User: The target is a DUF3892 domain-containing protein from the Bacteroidota/Chlorobiota group.

Target sequence: MAEYRISGVWKNSDGVITAYAFHTVTGPNKLTRAQKKTKAEAIATVELKGNHTITWLWNYKTSRFELGEKVTVVGTGNNKYLRSNPDNQLTDNLGHLINFDWIAP

Starting nanobody, numbered sequentially along the chain: EVQLVESGGGVVQPGGSLRLSCVASRITVSTMYMAWYRQTPGNQRDWLATIDKRGDIEYADSVKGRFTVSRDNAKNTVYLQMNSLRPEDTALYYCRDMYRDYWGQGTLVTVSS

Predicted complex (target, then binder):
Amino acid sequence: MAEYRISGVWKNSDGVITAYAFHTVTGPNKLTRAQKKTKAEAIATVELKGNHTITWLWNYKTSRFELGEKVTVVGTGNNKYLRSNPDNQLTDNLGHLINFDWIAP
Amino acid sequence: EVQLVESGGGVVQPGGSLRLSCVASRITVSTMYMAWYRQTPGNQRDWLATIDKRGDIEYADSVKGRFTVSRDNAKNTVYLQMNSLRPEDTALYYCRDMYRDYWGQGTLVTVSS
Repeated sequence: MAEYRISGVWKNSDGVITAYAFHTVTGPNKLTRAQKKTKAEAIATVELKGNHTITWLWNYKTSRFELGEKVTVVGTGNNKYLRSNPDNQLTDNLGHLINFDWIAP
Repeated sequence: EVQLVESGGGVVQPGGSLRLSCVASRITVSTMYMAWYRQTPGNQRDWLATIDKRGDIEYADSVKGRFTVSRDNAKNTVYLQMNSLRPEDTALYYCRDMYRDYWGQGTLVTVSS
């Protein structure tokens, strides 16, 4: 059982998220460096029972990351996607995270 | 600062029941992603259950069917109802705000004859 933070995403030319920047929580105020996970890898990680994933949001006013919202897997089979709690919209609302394409392509 | 205070721990016989409370201050429990954990000496804290903003609850397999989480927004409190207690449930029990990573001080549960 592990705790993760998602700080950013990679997108293709159509703006579709292709990968997620995961950090493993290793202790109080301790996170690993970002590990790039494909969409399939991210879904498998988030939906494993006992794993807990929360977005890690850059706050431009304070110049710090802050904990965001619970991330869950929505959908079934090949139609699974990640979204942050709590809205009821059928949207991938992780697109507002930092775009890692220009940082670590 | 958010504060979480656990209470309701004590000594019970095997097969008994206890209800733990986690009272929050400076935050409304209906907006929390909250978890119950327990810890025995020399071990990591074990996750037991979560309740999110929507009221969706998950349980660890070790307690599913015996423990029940509930929330009382009027009292700003989350509960852990523990039934069919076993000696291996003896531990220090914590509530945790998963969003802010704040922990309570814990309440001790001892299950023994």

Reply: The structures and binding effects described here, however plausible, are predictions rather than measurements.

User: Compared with the starting nanobody, does the version with p.Glu58Lys and p.Tyr99Ile have improved predicted binding?

Reply: No, predicted binding declines sharply, and no reliable binding arrangement emerges. In the starting nanobody, Glu58 in CDR2 only grazes target His52, while Tyr99 in CDR3 lies against target Ile54, Glu69 and Lys70 and hydrogen-bonds to Glu69. One swap reverses a charge and the other removes a polar ring, so either could be responsible. The start remains the working design.

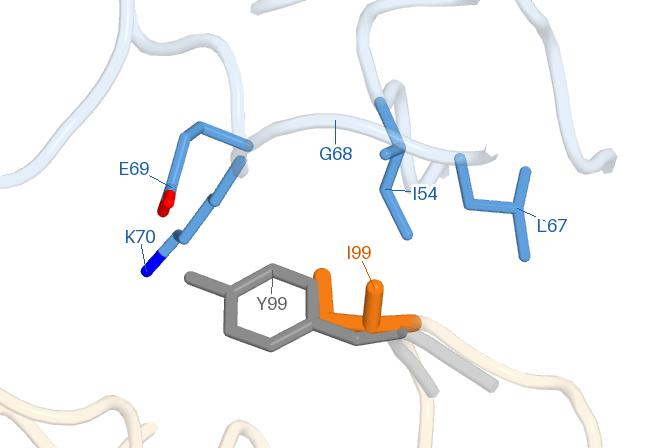
p.Tyr99Ile, overlaid on the earlier pose near target Ile54, Glu69 and Lys70, with the old side chain gray, the new one orange and target residues blue. Throughout, dashed lines are the polar contacts of just the one model drawn; only those that persist from model to model count as bonds in the text.

User: Does the p.Tyr33Trp variant retain, exceed or fall short of the working design's predicted binding?

Reply: It exceeds it in the prediction. Tyr33 in CDR1 rests against target Ile54 and Lys70. Tryptophan keeps both and also reaches target His52, although binder Thr50 loses its contact with that histidine. The larger ring probably covers this part of the target's sheet more fully. Trp33 joins the working design.

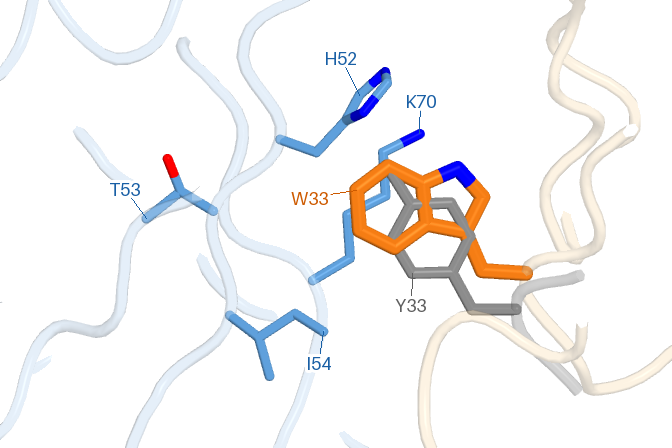
p.Tyr33Trp beside target His52, Thr53, Ile54 and Lys70.

User: Is modelled binding worse or better with p.Asp52Leu?

Reply: Much worse, with no dependable model of the complex. Binder Asp52 in CDR2 forms a salt bridge with target Lys70. Leucine has a similar branched shape but no charge, which probably leaves the lysine's amino group without a partner. Asp52 stays.

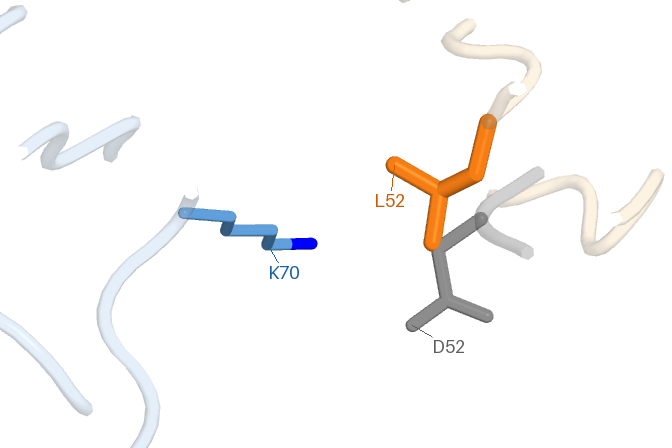
p.Asp52Leu beside target Lys70.

User: Is p.Tyr99Phe predicted to be a gain-of-affinity swap?

Reply: No, it greatly reduces predicted affinity, and the nanobody's placement becomes uncertain. In the working design, Tyr99 hydrogen-bonds to target Glu69 and the backbone of Lys70, besides leaning on both and on Ile54. Phenylalanine lacks only the hydroxyl, which suggests that the ring is not enough without a polar group.

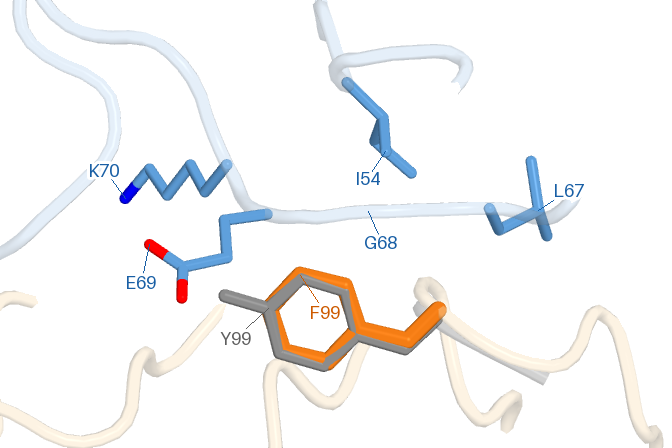
p.Tyr99Phe among target Ile54, Leu67, Gly68, Glu69 and Lys70.

User: Is p.Glu58Tyr expected to increase the nanobody's affinity?

Reply: No, a large decrease is expected, and no trustworthy complex is found. In the working design, Glu58 hydrogen-bonds to the backbone of target Gly50. Tyrosine replaces that flexible acid with a bulky neutral ring, which may fit poorly beside the target loop carrying Lys49. Glu58 is kept.

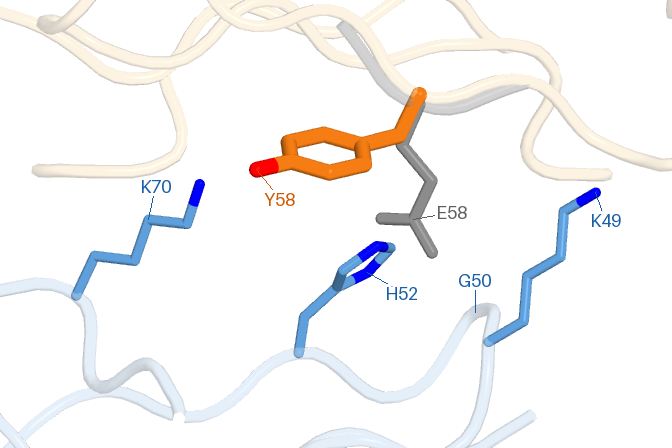
p.Glu58Tyr, overlaid on the earlier pose near target Lys49, Gly50 and His52.

User: Against the working design, do p.Thr50Leu and p.Arg96Lys together improve predicted binding?

Reply: No, it declines steeply, with no convincing fit to the target. Thr50 in CDR2 just brushes target His52, and Arg96 in CDR3 forms a salt bridge with target Glu3 while lying near the like-charged Arg5. Leucine might crowd the histidine, and lysine keeps the charge but lacks arginine's reach and broad hydrogen-bonding head. The two effects cannot be separated, and neither swap is kept.

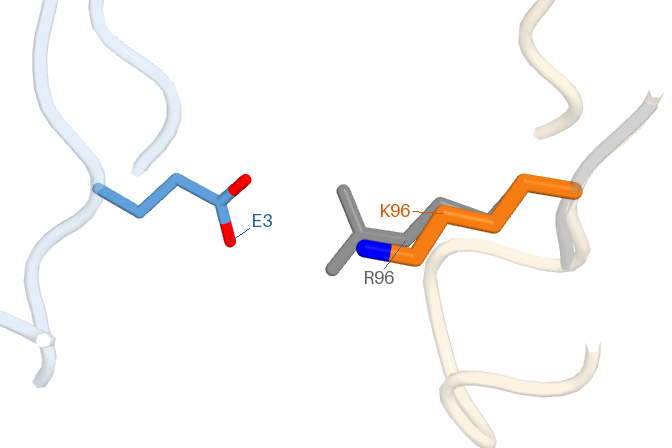
p.Arg96Lys, overlaid on the earlier pose near target Glu3.

User: Does p.Tyr99Ala retain, exceed or fall short of the working design's modelled binding?

Reply: It falls far short, and the model cannot place the nanobody with any certainty. Alanine's methyl group can replace neither the tyrosine's contact with target Ile54 nor its hydrogen bonds to Glu69 and the Lys70 backbone. Removing the ring with nothing in return appears costly.

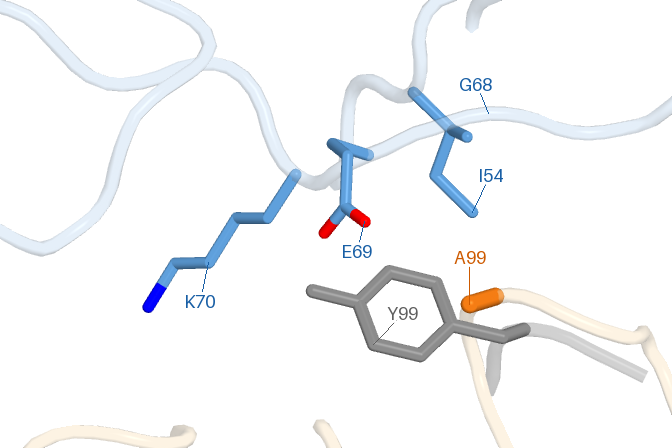
p.Tyr99Ala near target Ile54, Gly68, Glu69 and Lys70.

User: Is predicted binding worse or better with p.Asp52Asn and p.Glu58Thr?

Reply: Far worse, with no settled binding mode. The pair removes two negative charges from CDR2: Asp52, which pairs with target Lys70, and Glu58, which bonds to the backbone of target Gly50. Both replacements are polar but neutral. The lost salt bridge is a plausible cause, though this design cannot apportion the blame.

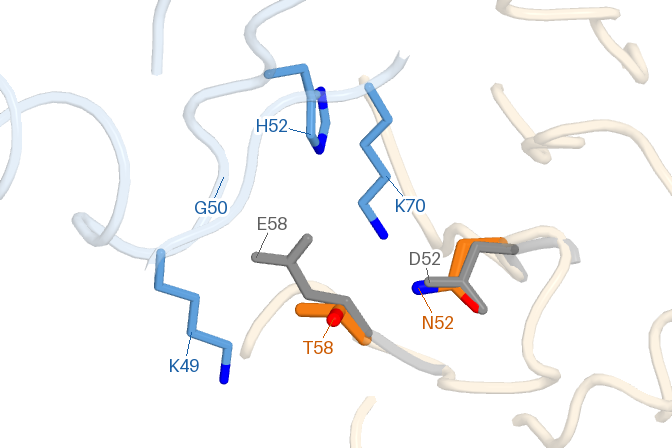
p.Asp52Asn and p.Glu58Thr, overlaid on the earlier pose near target Lys49, Gly50, His52 and Lys70.

User: Is p.Tyr99Asn a gain-of-affinity swap in the predictions?

Reply: Yes, predicted affinity improves. Asparagine gives up the tyrosine's contacts with target Ile54, Glu69 and Lys70 and instead hydrogen-bonds to the backbone of target Gly68. Since phenylalanine and alanine both fare badly, a side chain able to hydrogen-bond to this strand seems more important than size. The contacts alone do not explain why asparagine beats tyrosine. The working design now carries Trp33 and Asn99.

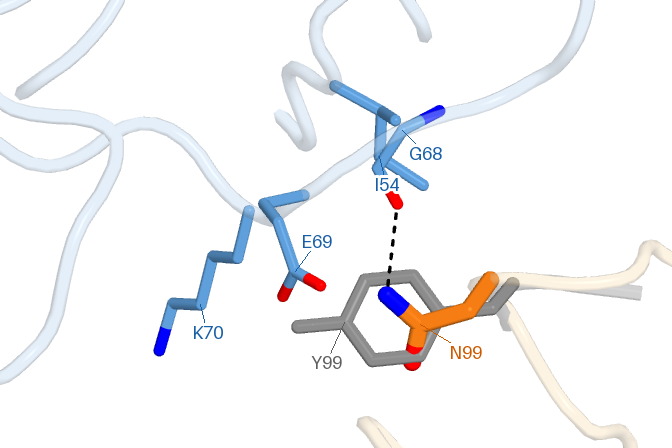
p.Tyr99Asn near target Ile54, Gly68, Glu69 and Lys70.

User: Is p.Asp52Glu expected to raise affinity for the target?

Reply: No, a large drop is expected, and the complex is no longer modelled reliably. Glutamate keeps the charge that Asp52 offers target Lys70 but carries it one carbon farther out. The salt bridge therefore seems to need the right reach as well as the right charge. Asp52 remains.

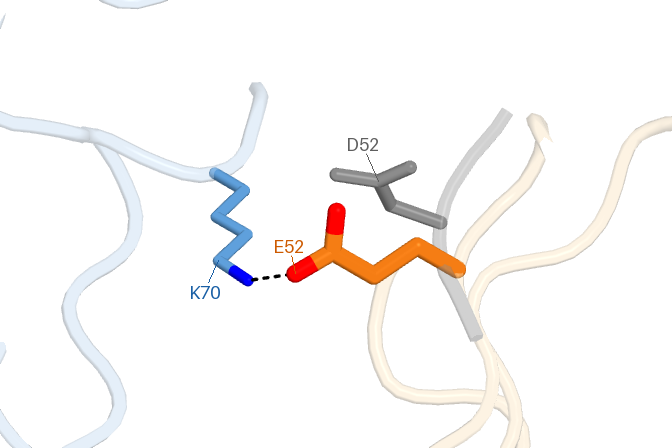
p.Asp52Glu next to target Lys70.

User: Compared with the working design, does the version with p.Glu58Asp and p.Met98Phe have improved predicted binding?

Reply: Yes, predicted binding improves. The shorter Asp58 gives up the hydrogen bond to target Gly50 and has no lasting contact. In CDR3, Phe98 sits against target His52 as methionine does, but offers it a flat aromatic face. Binder Thr50 regains its contact with that histidine, while Trp33 loses target Ile54. This comparison cannot credit either swap alone, and both enter the working design.

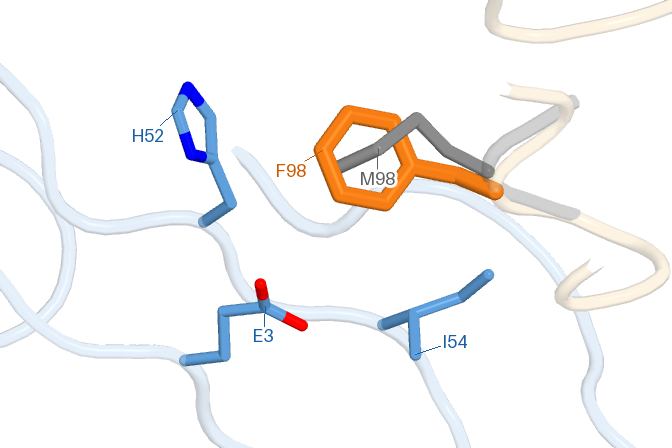
p.Met98Phe near target Glu3, His52 and Ile54.

User: Does the reversal p.Phe98Met retain, exceed or fall short of that design's predicted binding?

Reply: It falls short in the prediction. Methionine still touches target His52, and binder Trp33 recovers target Ile54, but Thr50 loses the histidine again. Because Asp58 is unchanged, this isolates a benefit from Phe98, perhaps because a rigid ring fits the histidine better than a flexible chain. Phe98 stays.

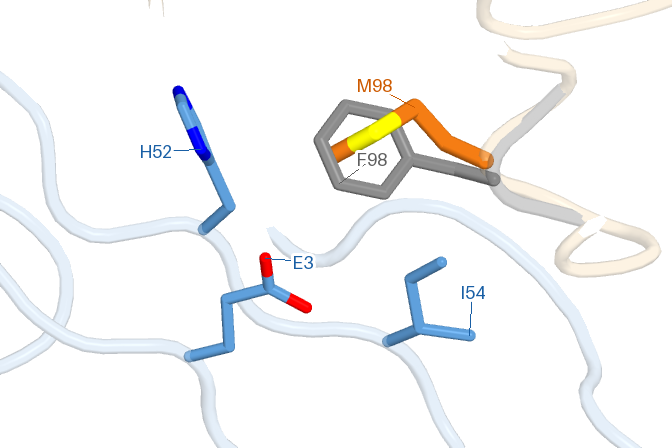
p.Phe98Met near target Glu3, His52 and Ile54.

User: Is modelled binding worse or better with p.Asp52Asn on its own?

Reply: Much worse, and no credible complex results. Asparagine is nearly the size of aspartate and can hydrogen-bond, but cannot form the salt bridge with target Lys70. Taken with leucine and glutamate, this suggests that binder position 52 needs both a negative charge and a short side chain.

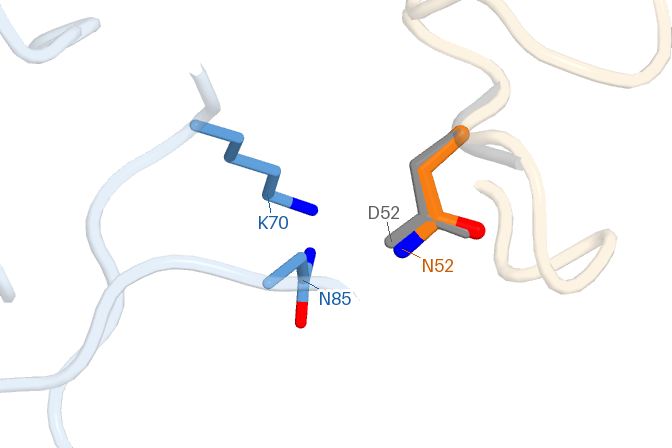
p.Asp52Asn, overlaid on the earlier pose near target Lys70 and Asn85.

User: Do p.Arg96Lys and p.Asn99Val make a predicted gain-of-affinity pair?

Reply: No, they sharply reduce predicted affinity and leave the docking unresolved. Valine's side chain cannot reproduce Asn99's hydrogen bond to the backbone of target Gly68, and lysine may be a poorer partner than Arg96 for target Glu3. Two CDR3 contacts change at once, so the cost of each is unknown. Both swaps are dropped.

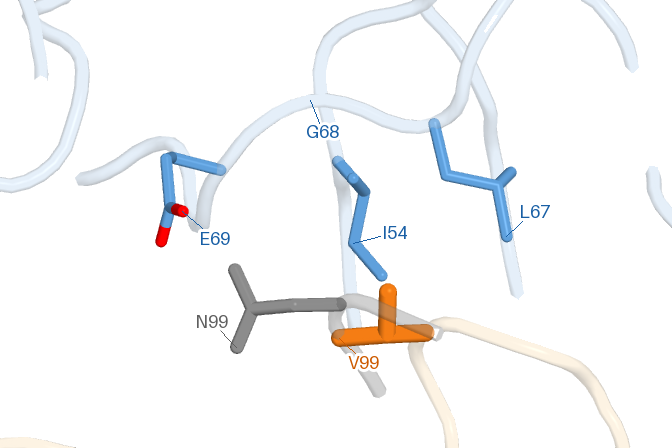
p.Asn99Val near target Ile54, Leu67, Gly68 and Glu69.

User: Is restoring both tyrosines, with p.Trp33Tyr and p.Asn99Tyr, expected to increase affinity?

Reply: No, a large decrease is expected, although a bound arrangement is still modelled. Trp33 lies against target His52, Thr53 and Lys70, whereas Tyr33 hydrogen-bonds to His52 and touches Ile54 and Lys70. Tyr99 exchanges the bond to target Gly68 for one to Glu69 and also touches Ile54.

Elsewhere, binder Asp58 gains a salt bridge with target Lys49, but Asp101 in CDR3 loses one with target Arg5, and Thr50 parts from target His52. The outcome agrees with the earlier single swaps at 33 and 99, so Trp33 and Asn99 stay.

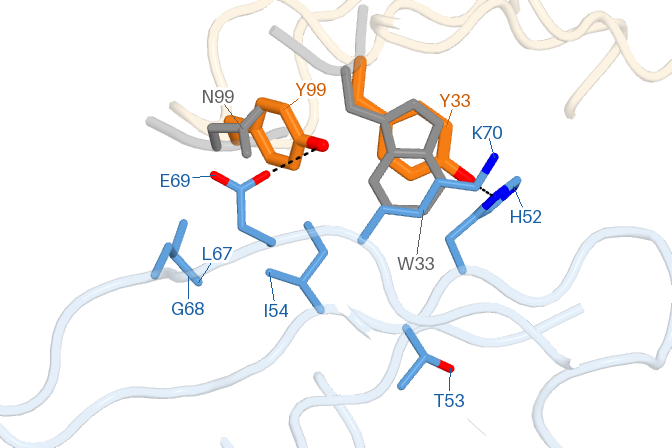
p.Trp33Tyr and p.Asn99Tyr among target His52, Thr53, Ile54, Gly68, Glu69 and Lys70.

User: Relative to the working design, do p.Arg96Phe and p.Asn99Ile improve predicted binding?

Reply: No, it declines heavily, without a well-defined complex. Phenylalanine cannot form Arg96's salt bridge with target Glu3, and isoleucine cannot supply Asn99's side-chain hydrogen bond to target Gly68. Hydrophobic groups probably suit these polar partners poorly, though the shares of the two swaps are unknown.

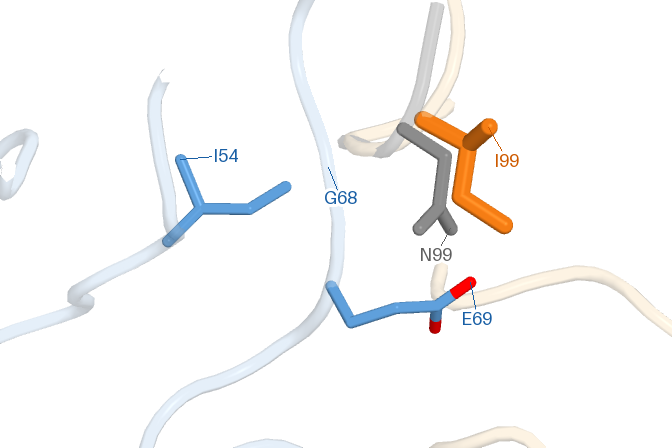
p.Asn99Ile, overlaid on the earlier pose near target Ile54, Gly68 and Glu69.

User: Does p.Phe98Gln retain, exceed or fall short of the working design's computed binding?

Reply: It falls well short, and no binding position can be trusted. Phe98 presents a nonpolar surface to target His52. Glutamine is about as long as methionine, which does hold that contact, but ends in a polar amide that is probably costly to bury here.

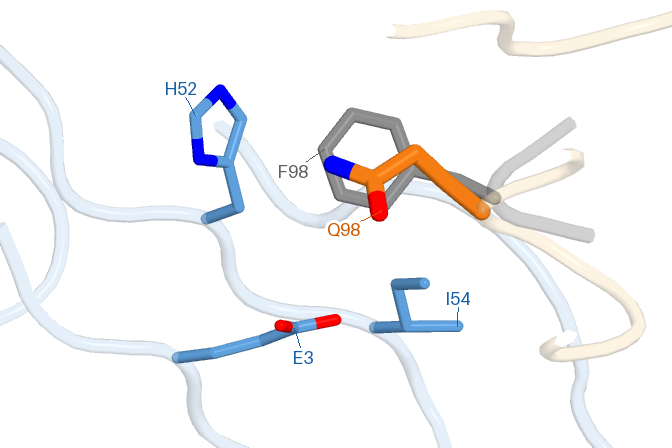
p.Phe98Gln near target Glu3, His52 and Ile54.

User: Is predicted binding worse or better with p.Phe98Asn?

Reply: Far worse, again without a reliable complex. Asparagine is polar and shorter than glutamine, so it probably covers little of the surface of target His52 that Phe98 occupies. The residue favored at binder position 99 is thus disfavored next door, and Phe98 stays.

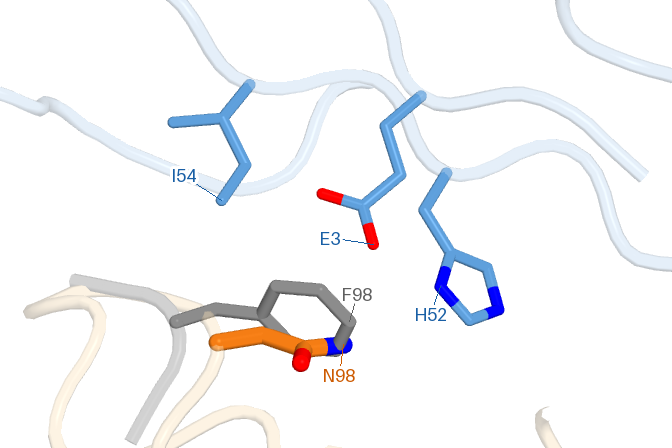
p.Phe98Asn near target Glu3, His52 and Ile54.

User: Which design is best overall, and what does this target want from a binder?

Reply: The best carries p.Tyr33Trp, p.Glu58Asp, p.Met98Phe and p.Tyr99Asn. Its predicted binding is far better than the start's, though confidence in the modelled interface is only moderate.

Its sequence is: EVQLVESGGGVVQPGGSLRLSCVASRITVSTMWMAWYRQTPGNQRDWLATIDKRGDIDYADSVKGRFTVSRDNAKNTVYLQMNSLRPEDTALYYCRDFNRDYWGQGTLVTVSS

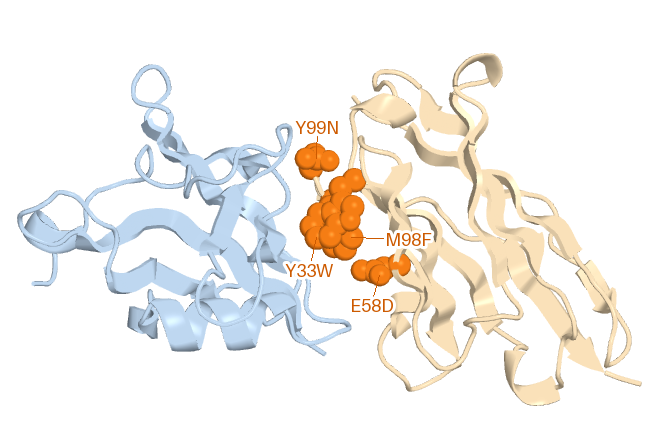
The whole final complex, with the target pale blue, the nanobody pale orange and the side chains that differ from the start as orange spheres.

The predictions favor aromatic cover around target His52, with tryptophan at binder position 33 and phenylalanine at 98, alongside Thr50 and framework Trp47. Around that patch, they favor well-placed polar groups: aspartate at 52 for target Lys70, and asparagine at 99 for the backbone of target Gly68.

Arg96, paired with target Glu3, looks worth keeping, although it is only ever changed alongside another residue. Position 58 accommodates either acid, with no separate evidence that aspartate is better. Further modelled salt bridges, untested by swaps, join binder Lys53, Asp61 and Asp101 to target Glu69, Lys49 and Arg5, respectively.

The predictions argue against neutralizing or lengthening Asp52, and against tyrosine at 58, polar amides at 98, and side chains at 99 that cannot hydrogen-bond.